The target is an iron-binding zinc finger CDGSH type domain-containing protein from Actinomycetes.

Target sequence, possibly one domain of the protein: MTASDRPADRRPGRTPSIVACPDGPILVRGDVTITDDTGQPIPRRRSTVALCRCGASAIKPYCDGTHKAIGFTAP

Starting minibinder sequence: SNIDVDAIHSMIVKLVDKLEPDPEIKERVRNSRDKIEPVIKYLASKGMSEEEIKKKLKKTFHDFIMEILKAELKDKKNQ

A model of the two together, with the target as the first chain:
């Protein structure tokens, strides 16, 4: 009854994720294209990127950690 | 009293240049002087001295860069 034959050749893939961190940024992981409002890709050298949710980042759209400095809160 | 925004911004640029591998983020930080000024003024309005603001922003930016780099290493390990 075991299915028995799990496909032994299946490799773990990069599963993309987007997480709203409490009181913090949106974390984007994995192979996800982030674009501006014209559809142009925003340059990205890392597989993990944090996007501003608090409105106060000095480097929007990226989070720079300012949410902690100003006490930003959000679920 | 007057807060030296340029000095604080210069300290942040040096920190980011040392720690951050992403050249796009480095460039945005270099150009961020006018964007960081409102944050500095907000902290001053809460009673923080210039030295307290420098220390807080240095720690905040440092810890956040390290948090993101650690998250990236975890993702590479899980590939």
């Amino acid at each position: 009854m075991t299915a028995s034959d799990r496909p032994a050749d299946r490799r773990p893939g990069r599963t993309p994720s987007i997480v709203a961190c409490p009181d913090g940024p949106i974390l984007v992981r994995g192979d996800v294209t982030i674009t501006d409002d014209t559809g142009q890709p925003i340059p990205r050298r890392r597989s993990t990127v944090a996007l501003c949710r608090c409105g106060a980042s000095a480097i929007k759209p990226y989070c720079d950690g300012t949410h902690k400095a100003i006490g930003f809160t959000a679920p | 009293s007057n807060i030296d925004v340029d000095a604080i911004h210069s300290m942040i640029v040096k920190l980011v240049d040392k720690l951050e591998p992403d050249p796009e983020i480095k460039e945005r930080v270099r150009n961020s002087r006018d964007k960081i000024e409102p944050v500095i003024k907000y902290l001053a309005s809460k009673g923080m001295s210039e030295e307290e603001i420098k220390k807080k922003l240095k720690k905040t930016f440092h810890d956040f860069i390290m948090e993101i780099l650690k998250a990236e290493l975890k993702d590479k390990k899980n590939q």

All structures and binding outcomes here are computed predictions, and none has been measured in an experiment.

## Mutant 1: F61D

Problem: Binder F61, in helix 3, rests against target D64. Can you tell whether F61D makes a weaker predicted binder?

Solution: Yes, it is predicted to be weaker, and no reliable bound arrangement emerges. Replacing an aromatic ring with a negative charge beside an aspartate probably trades packing for repulsion. The starting design remains the parent sequence, the best so far and the basis for the next mutant.

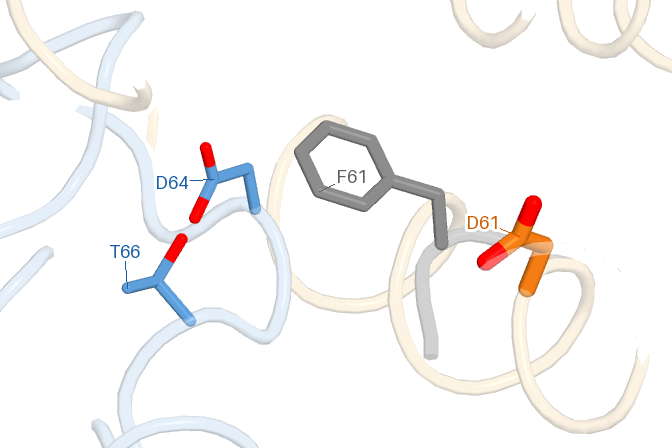
F61D laid onto the earlier design's pose, with the old side chain in gray, the new one in orange, and target D64 and T66 in blue. Only one of the repeated predictions is pictured each time, with dashes for its possible hydrogen bonds; a bond that most other predictions lack is treated as absent in the text.

## Mutant 2: F64D

Problem: Binder F64, in helix 3, nestles among target A50, C63, D64, G65 and H67. Would F64D hurt the modelled grip?

Solution: Yes, it would weaken predicted binding, so F64 stays. The mutant cannot be placed with confidence. Aspartate is probably too small to fill this site, and its charge may clash with target D64.

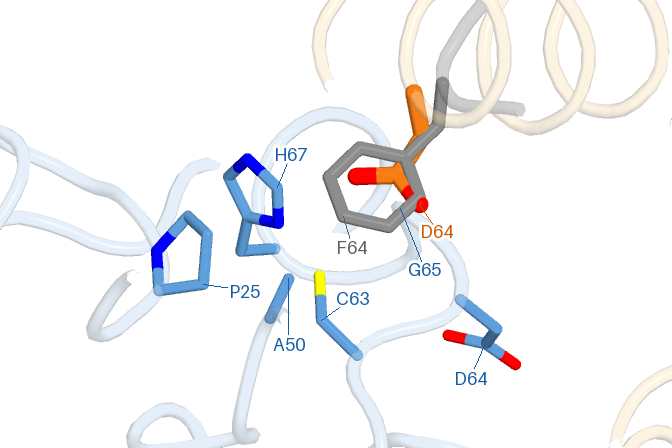
F64D with target P25, A50, C63, D64, G65 and H67.

## Mutant 3: S32V

Problem: Binder S32, in helix 2, lies against target A58. Is it true that S32V would leave predicted binding unaffected?

Solution: No, predicted binding drops, and serine is retained. There is no dependable bound structure to explain why, though branched valine may be too bulky for so close an approach.

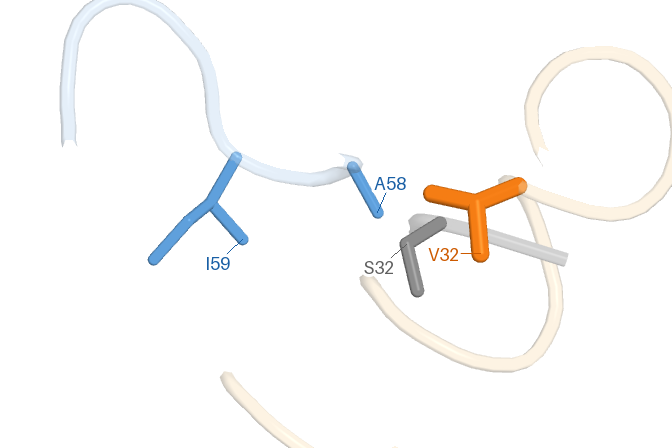
S32V with target A58 and I59.

## Mutant 4: L69Y

Problem: Binder L69, in helix 3, only grazes target R46. Does L69Y cost us anything in predicted binding?

Solution: No cost; computed binding holds. Tyrosine also just brushes that arginine, while binder E72 gains a salt bridge to it. Position 69 seems too peripheral for this swap to matter, and the mutation is not carried forward.

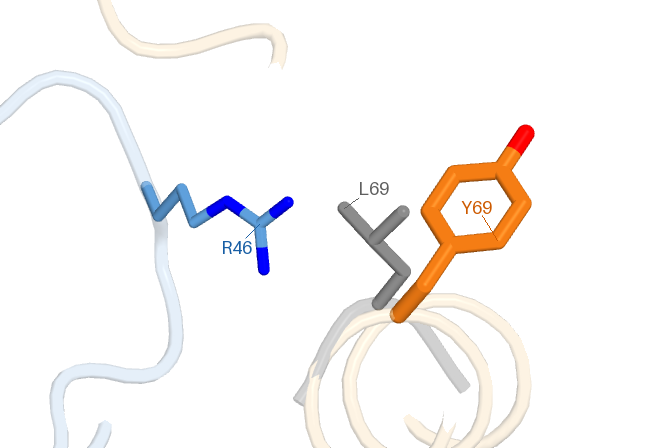
L69Y with target R46.

## Mutant 5: V29F

Problem: Binder V29, in helix 2, touches target I59. Is V29F good or bad for predicted binding?

Solution: Good: predicted binding improves. Phenylalanine keeps the contact with target I59 and also reaches D64, suggesting that the larger hydrophobic side chain fills space valine leaves open. V29F joins the parent sequence.

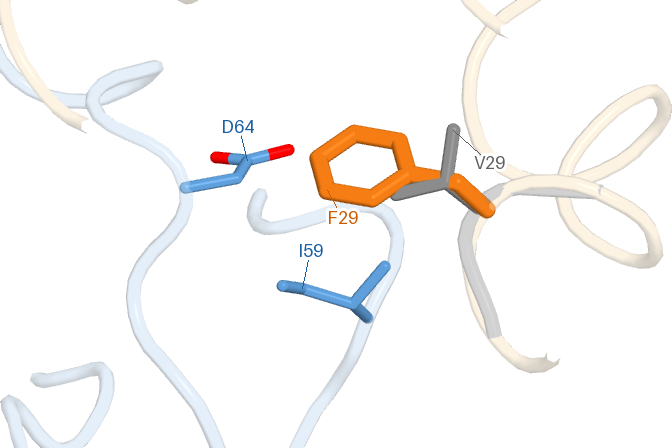
V29F with target I59 and D64.

## Mutant 6: E24K

Problem: Binder E24, early in helix 2, leans on target P43. Is the charge reversal E24K worth making?

Solution: Probably not; binding is predicted to fall. Lysine still meets target P43, but binder R28 loses contact with target Y62. A positive charge may be unwelcome near binder R28 and target R45. The parent sequence keeps E24.

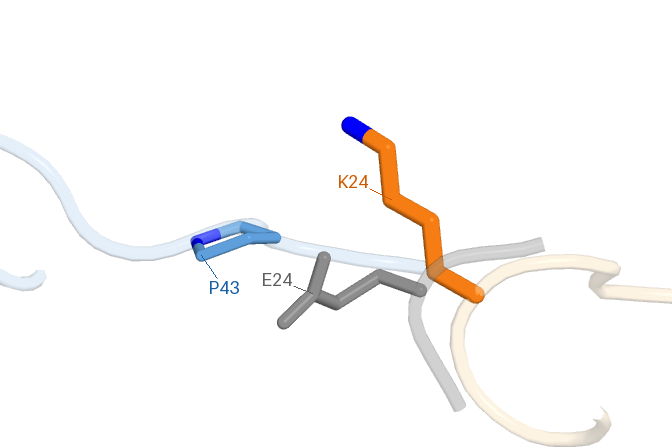
E24K with target P43.

## Mutant 7: I68W

Problem: Binder I68, in helix 3, sits against target R46. Would you expect I68W to make this a weaker binder?

Solution: Not weaker, just about equivalent in the prediction. Tryptophan contacts target L27, T48 and A50 instead, while binder F64 loses target H67 and binder E72 stops resting on target R46. The gains and losses may cancel, and I68W is set aside.

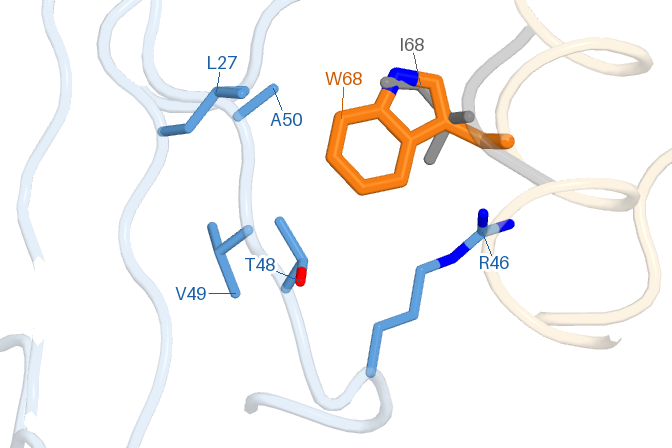
I68W with target L27, R46, T48, V49 and A50.

## Mutant 8: Q79T

Problem: Q79, the binder's last residue, lies in a loop and skims target R14. Would Q79T hurt the predicted hold on the target?

Solution: No, binding is expected to stay steady. Threonine makes only glancing contact with target R11, P12 and G13, so this probably flexible end seems to contribute little either way. Q79 stays.

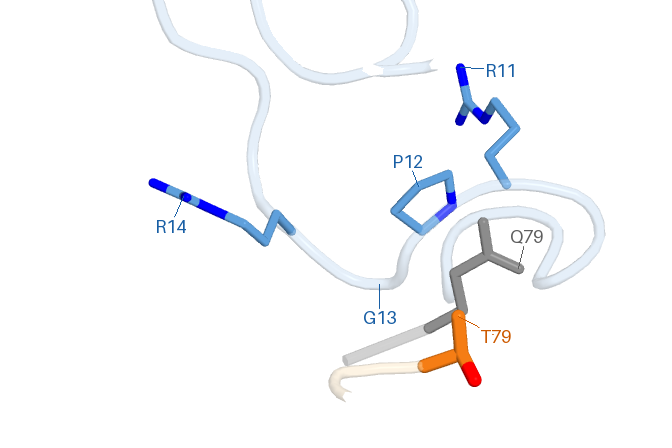
Q79T with target R11, P12, G13 and R14.

## Mutant 9: R28G

Problem: Binder R28, in helix 2, lies along target I59 and Y62 and hydrogen bonds to the K60 backbone. Is predicted binding unaffected by R28G?

Solution: No, predicted binding drops. Glycine hardly reaches target A58 and I59. Binder I25 loses target I59 and Y62, binder F64 shifts from target G65 to I59, and binder F29 picks up target A58. Arginine probably steadies its neighbors besides making its own contacts, and it is kept.

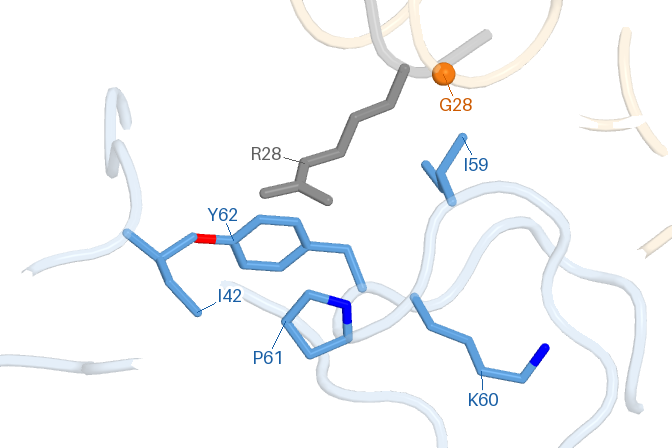
R28G with target I42, I59, K60, P61 and Y62.

## Mutant 10: V39F

Problem: Binder V39, in helix 2, meets target T66. Does V39F cost any computed binding?

Solution: No, computed binding is about the same. The ring spans target T66, A69 and I70, and binder F61 gains target T66. However, binder I25 and Y42 lose target I59 and I70, respectively. The extra bulk seems only to redistribute packing, so the parent sequence keeps valine.

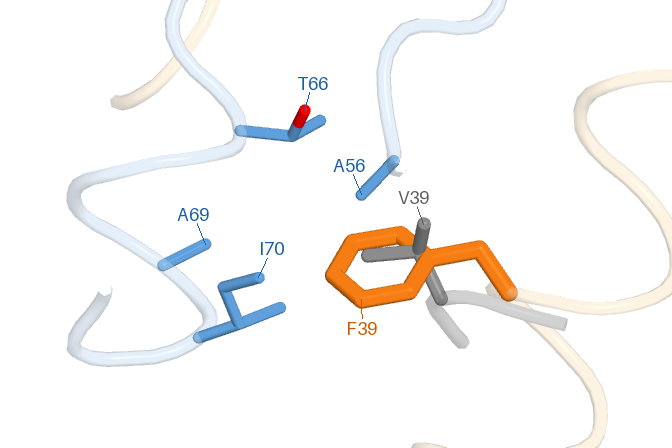
V39F with target A56, T66, A69 and I70.

## Mutant 11: L57I

Problem: Binder L57, in helix 3, has only marginal contact with target A69. Good or bad for predicted binding: L57I?

Solution: Neither, according to the prediction. Isoleucine has no consistent target contact, and binder I25 loses target I59 and Y62 without an evident penalty. Position 57 probably adds little directly to the interface. L57I is not adopted.

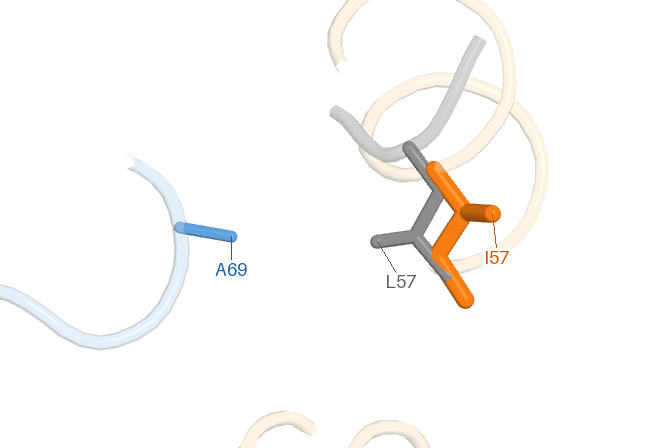
L57I with target A69.

## Mutant 12: R28H

Problem: Consider R28H, which puts a ring where the binder's arginine meets target I59, Y62 and the K60 backbone. Is it worth it?

Solution: Probably not; binding is predicted to fall sharply, and no trustworthy bound arrangement is found. Shorter and mostly uncharged, histidine likely cannot match arginine's reach and hydrogen bonding. R28 stays.

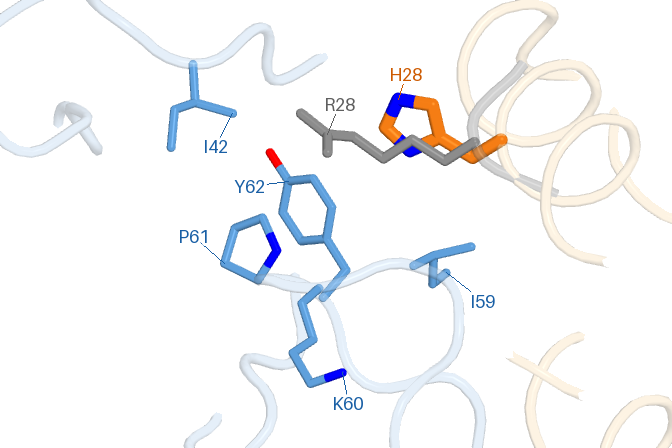
R28H with target I42, I59, K60, P61 and Y62.

## Mutant 13: I68Q

Problem: I68Q puts a polar amide in place of the binder's helix 3 isoleucine, which contacts target R46. Might this make a weaker predicted binder?

Solution: Not weaker; it is predicted to be stronger, in fact. Glutamine only brushes target R46, T48 and A50, and binder F64 loses target H67, so the contacts do not explain the gain. An amide may suit this partly polar edge better than isoleucine or tryptophan. I68Q joins V29F in the parent sequence.

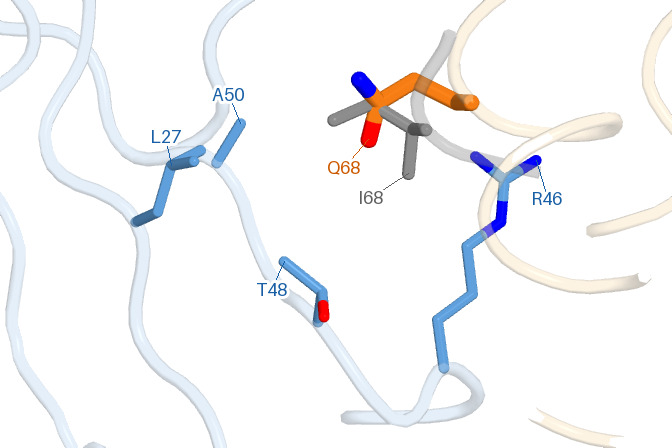
I68Q with target L27, R46, T48 and A50.

## Mutant 14: K56R

Problem: Binder K56, in helix 3, rests on target A69. Would K56R hurt the modelled grip?

Solution: Yes, it would weaken predicted binding. Arginine keeps that contact and adds a hydrogen bond to the target A69 backbone, but binder S32 parts from target A58. Accommodating the larger group may shift the binder, so an added hydrogen bond need not be a net gain. K56 is retained.

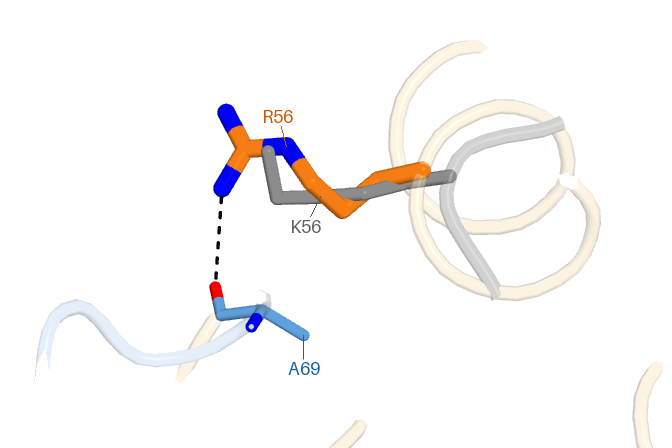
K56R with target A69.

## Mutant 15: R28I

Problem: R28I places a hydrophobic side chain where binder R28 meets target I59, Y62 and the K60 backbone. Is it true that predicted binding would be unchanged?

Solution: No, predicted binding drops steeply. Isoleucine keeps only target I59. Binder D22, E24 and I25 lose their packing with target R45, P43 and I59, respectively, although E24 gains a salt bridge to R45. Hydrophobic contact alone apparently cannot replace arginine, which stays.

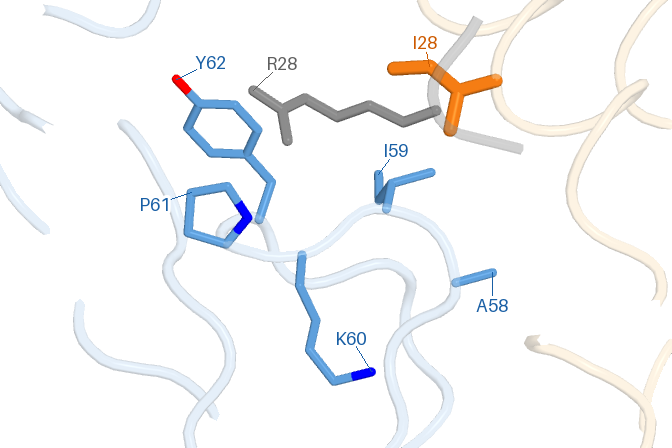
R28I with target A58, I59, K60, P61 and Y62.

## Mutant 16: E72R

Problem: Binder E72, in helix 3, now lies against target R46 and hydrogen bonds to the side chain and backbone of target S47. Does E72R cost us any predicted binding?

Solution: Yes, the predicted loss is large. Arginine still touches target R46, bringing like charges together, and the hydrogen bonds disappear. Binder E20 loses its salt bridge to R46, and binder E24 and I25 lose target P43 and Y62, though binder F29 gains target A58. Repulsion probably unsettles this whole region, and E72 is kept.

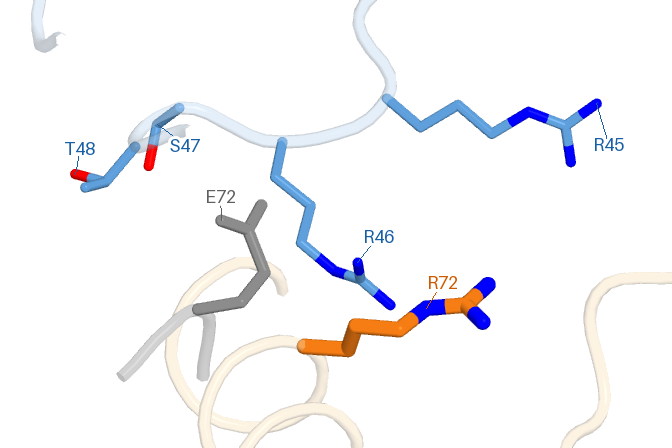
E72R with target R45, R46, S47 and T48.

## Mutant 17: A71M

Problem: Binder A71, in helix 3, makes no consistent contact with the target. Is A71M good or bad for predicted binding?

Solution: Good: computed binding rises. Methionine settles against target T48, its long, flexible side chain apparently bridging a gap that alanine cannot. A71M is added to the parent sequence.

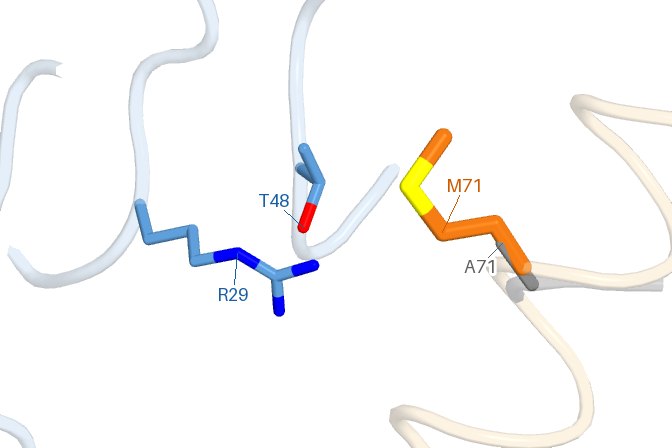
A71M with target R29 and T48.

## Mutant 18: V39Q

Problem: Suppose we make V39Q, where the binder's helix 2 valine touches target T66. Is it worthwhile?

Solution: Probably not; binding is predicted to fall a long way. Glutamine keeps the contact and hydrogen bonds to target T66, and binder F64 regains target H67, so the contacts alone do not account for the loss. Since valine and phenylalanine fare alike, the cost may come from shielding a polar amide from water. V39 stays.

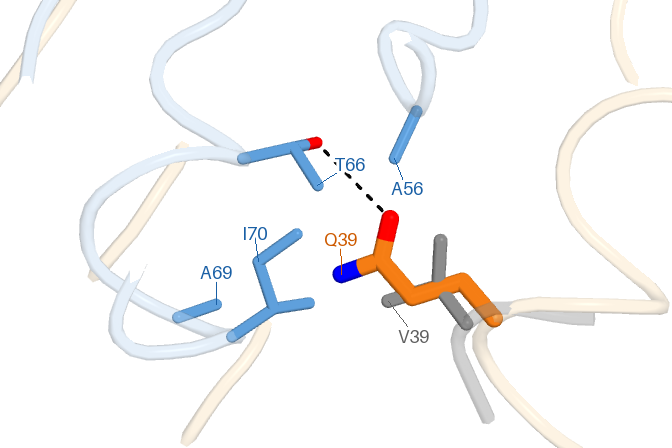
V39Q with target A56, T66, A69 and I70.

## Mutant 19: R28Q

Problem: R28Q substitutes a neutral amide for the binder arginine that contacts target I59, Y62 and the K60 backbone. Can you tell whether it makes a weaker predicted binder?

Solution: Yes, it is predicted to be much weaker. Glutamine preserves the I59 contact and the backbone hydrogen bond but misses target Y62. Binder I25 loses target I59 and Y62, and binder P23 loses target R45. The hydrogen bond seems insufficient without arginine's length or charge, so R28 is retained.

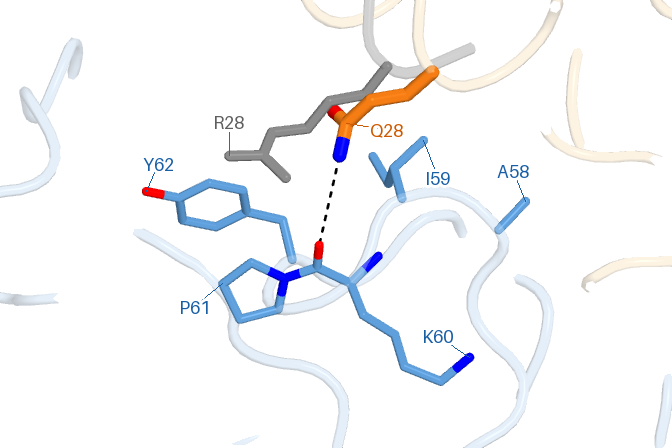
R28Q with target A58, I59, K60, P61 and Y62.

## What this target wants from a binder

The best design carries V29F, I68Q and A71M. It is predicted to bind far better than the starting design, and its interface is modelled with confidence.

Final sequence: SNIDVDAIHSMIVKLVDKLEPDPEIKERFRNSRDKIEPVIKYLASKGMSEEEIKKKLKKTFHDFIMEQLKMELKDKKNQ

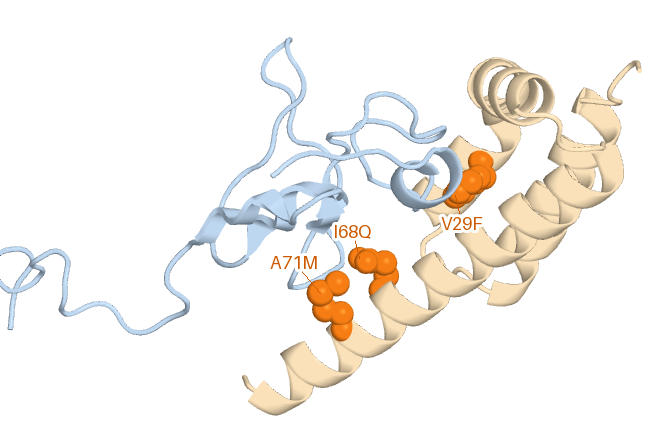
The whole final complex, with the target in pale blue, the binder in pale orange, and the side chains that differ from the start as orange spheres.

The predictions favor a binder whose helices 2 and 3 cover the target from A58 to I70. At binder position 28 they favor arginine, which reaches target I59, Y62 and the K60 backbone together. Phenylalanines suit binder positions 29, 61 and 64, around target D64. Binder position 32 does better with a small serine than with valine beside target A58, position 39 with a hydrophobic side chain against target T66, and position 56 with lysine rather than arginine at target A69.

Along the target loop from P43 to T48, the predictions favor glutamates at binder positions 24 and 72, while binder E20 and D22 form salt bridges with target R46 and R45. They also favor a polar glutamine at binder position 68 and a methionine at 71 that reaches target T48.

The changes to avoid in the binder, by these predictions, are replacing R28, putting aspartate at 61 or 64, introducing glutamine at 39, and placing positive charge at 24 or 72. The swaps tried at 57, 69 and 79 make little computed difference, and larger aromatic side chains at 39 or 68 reach more of the target without improving predicted binding.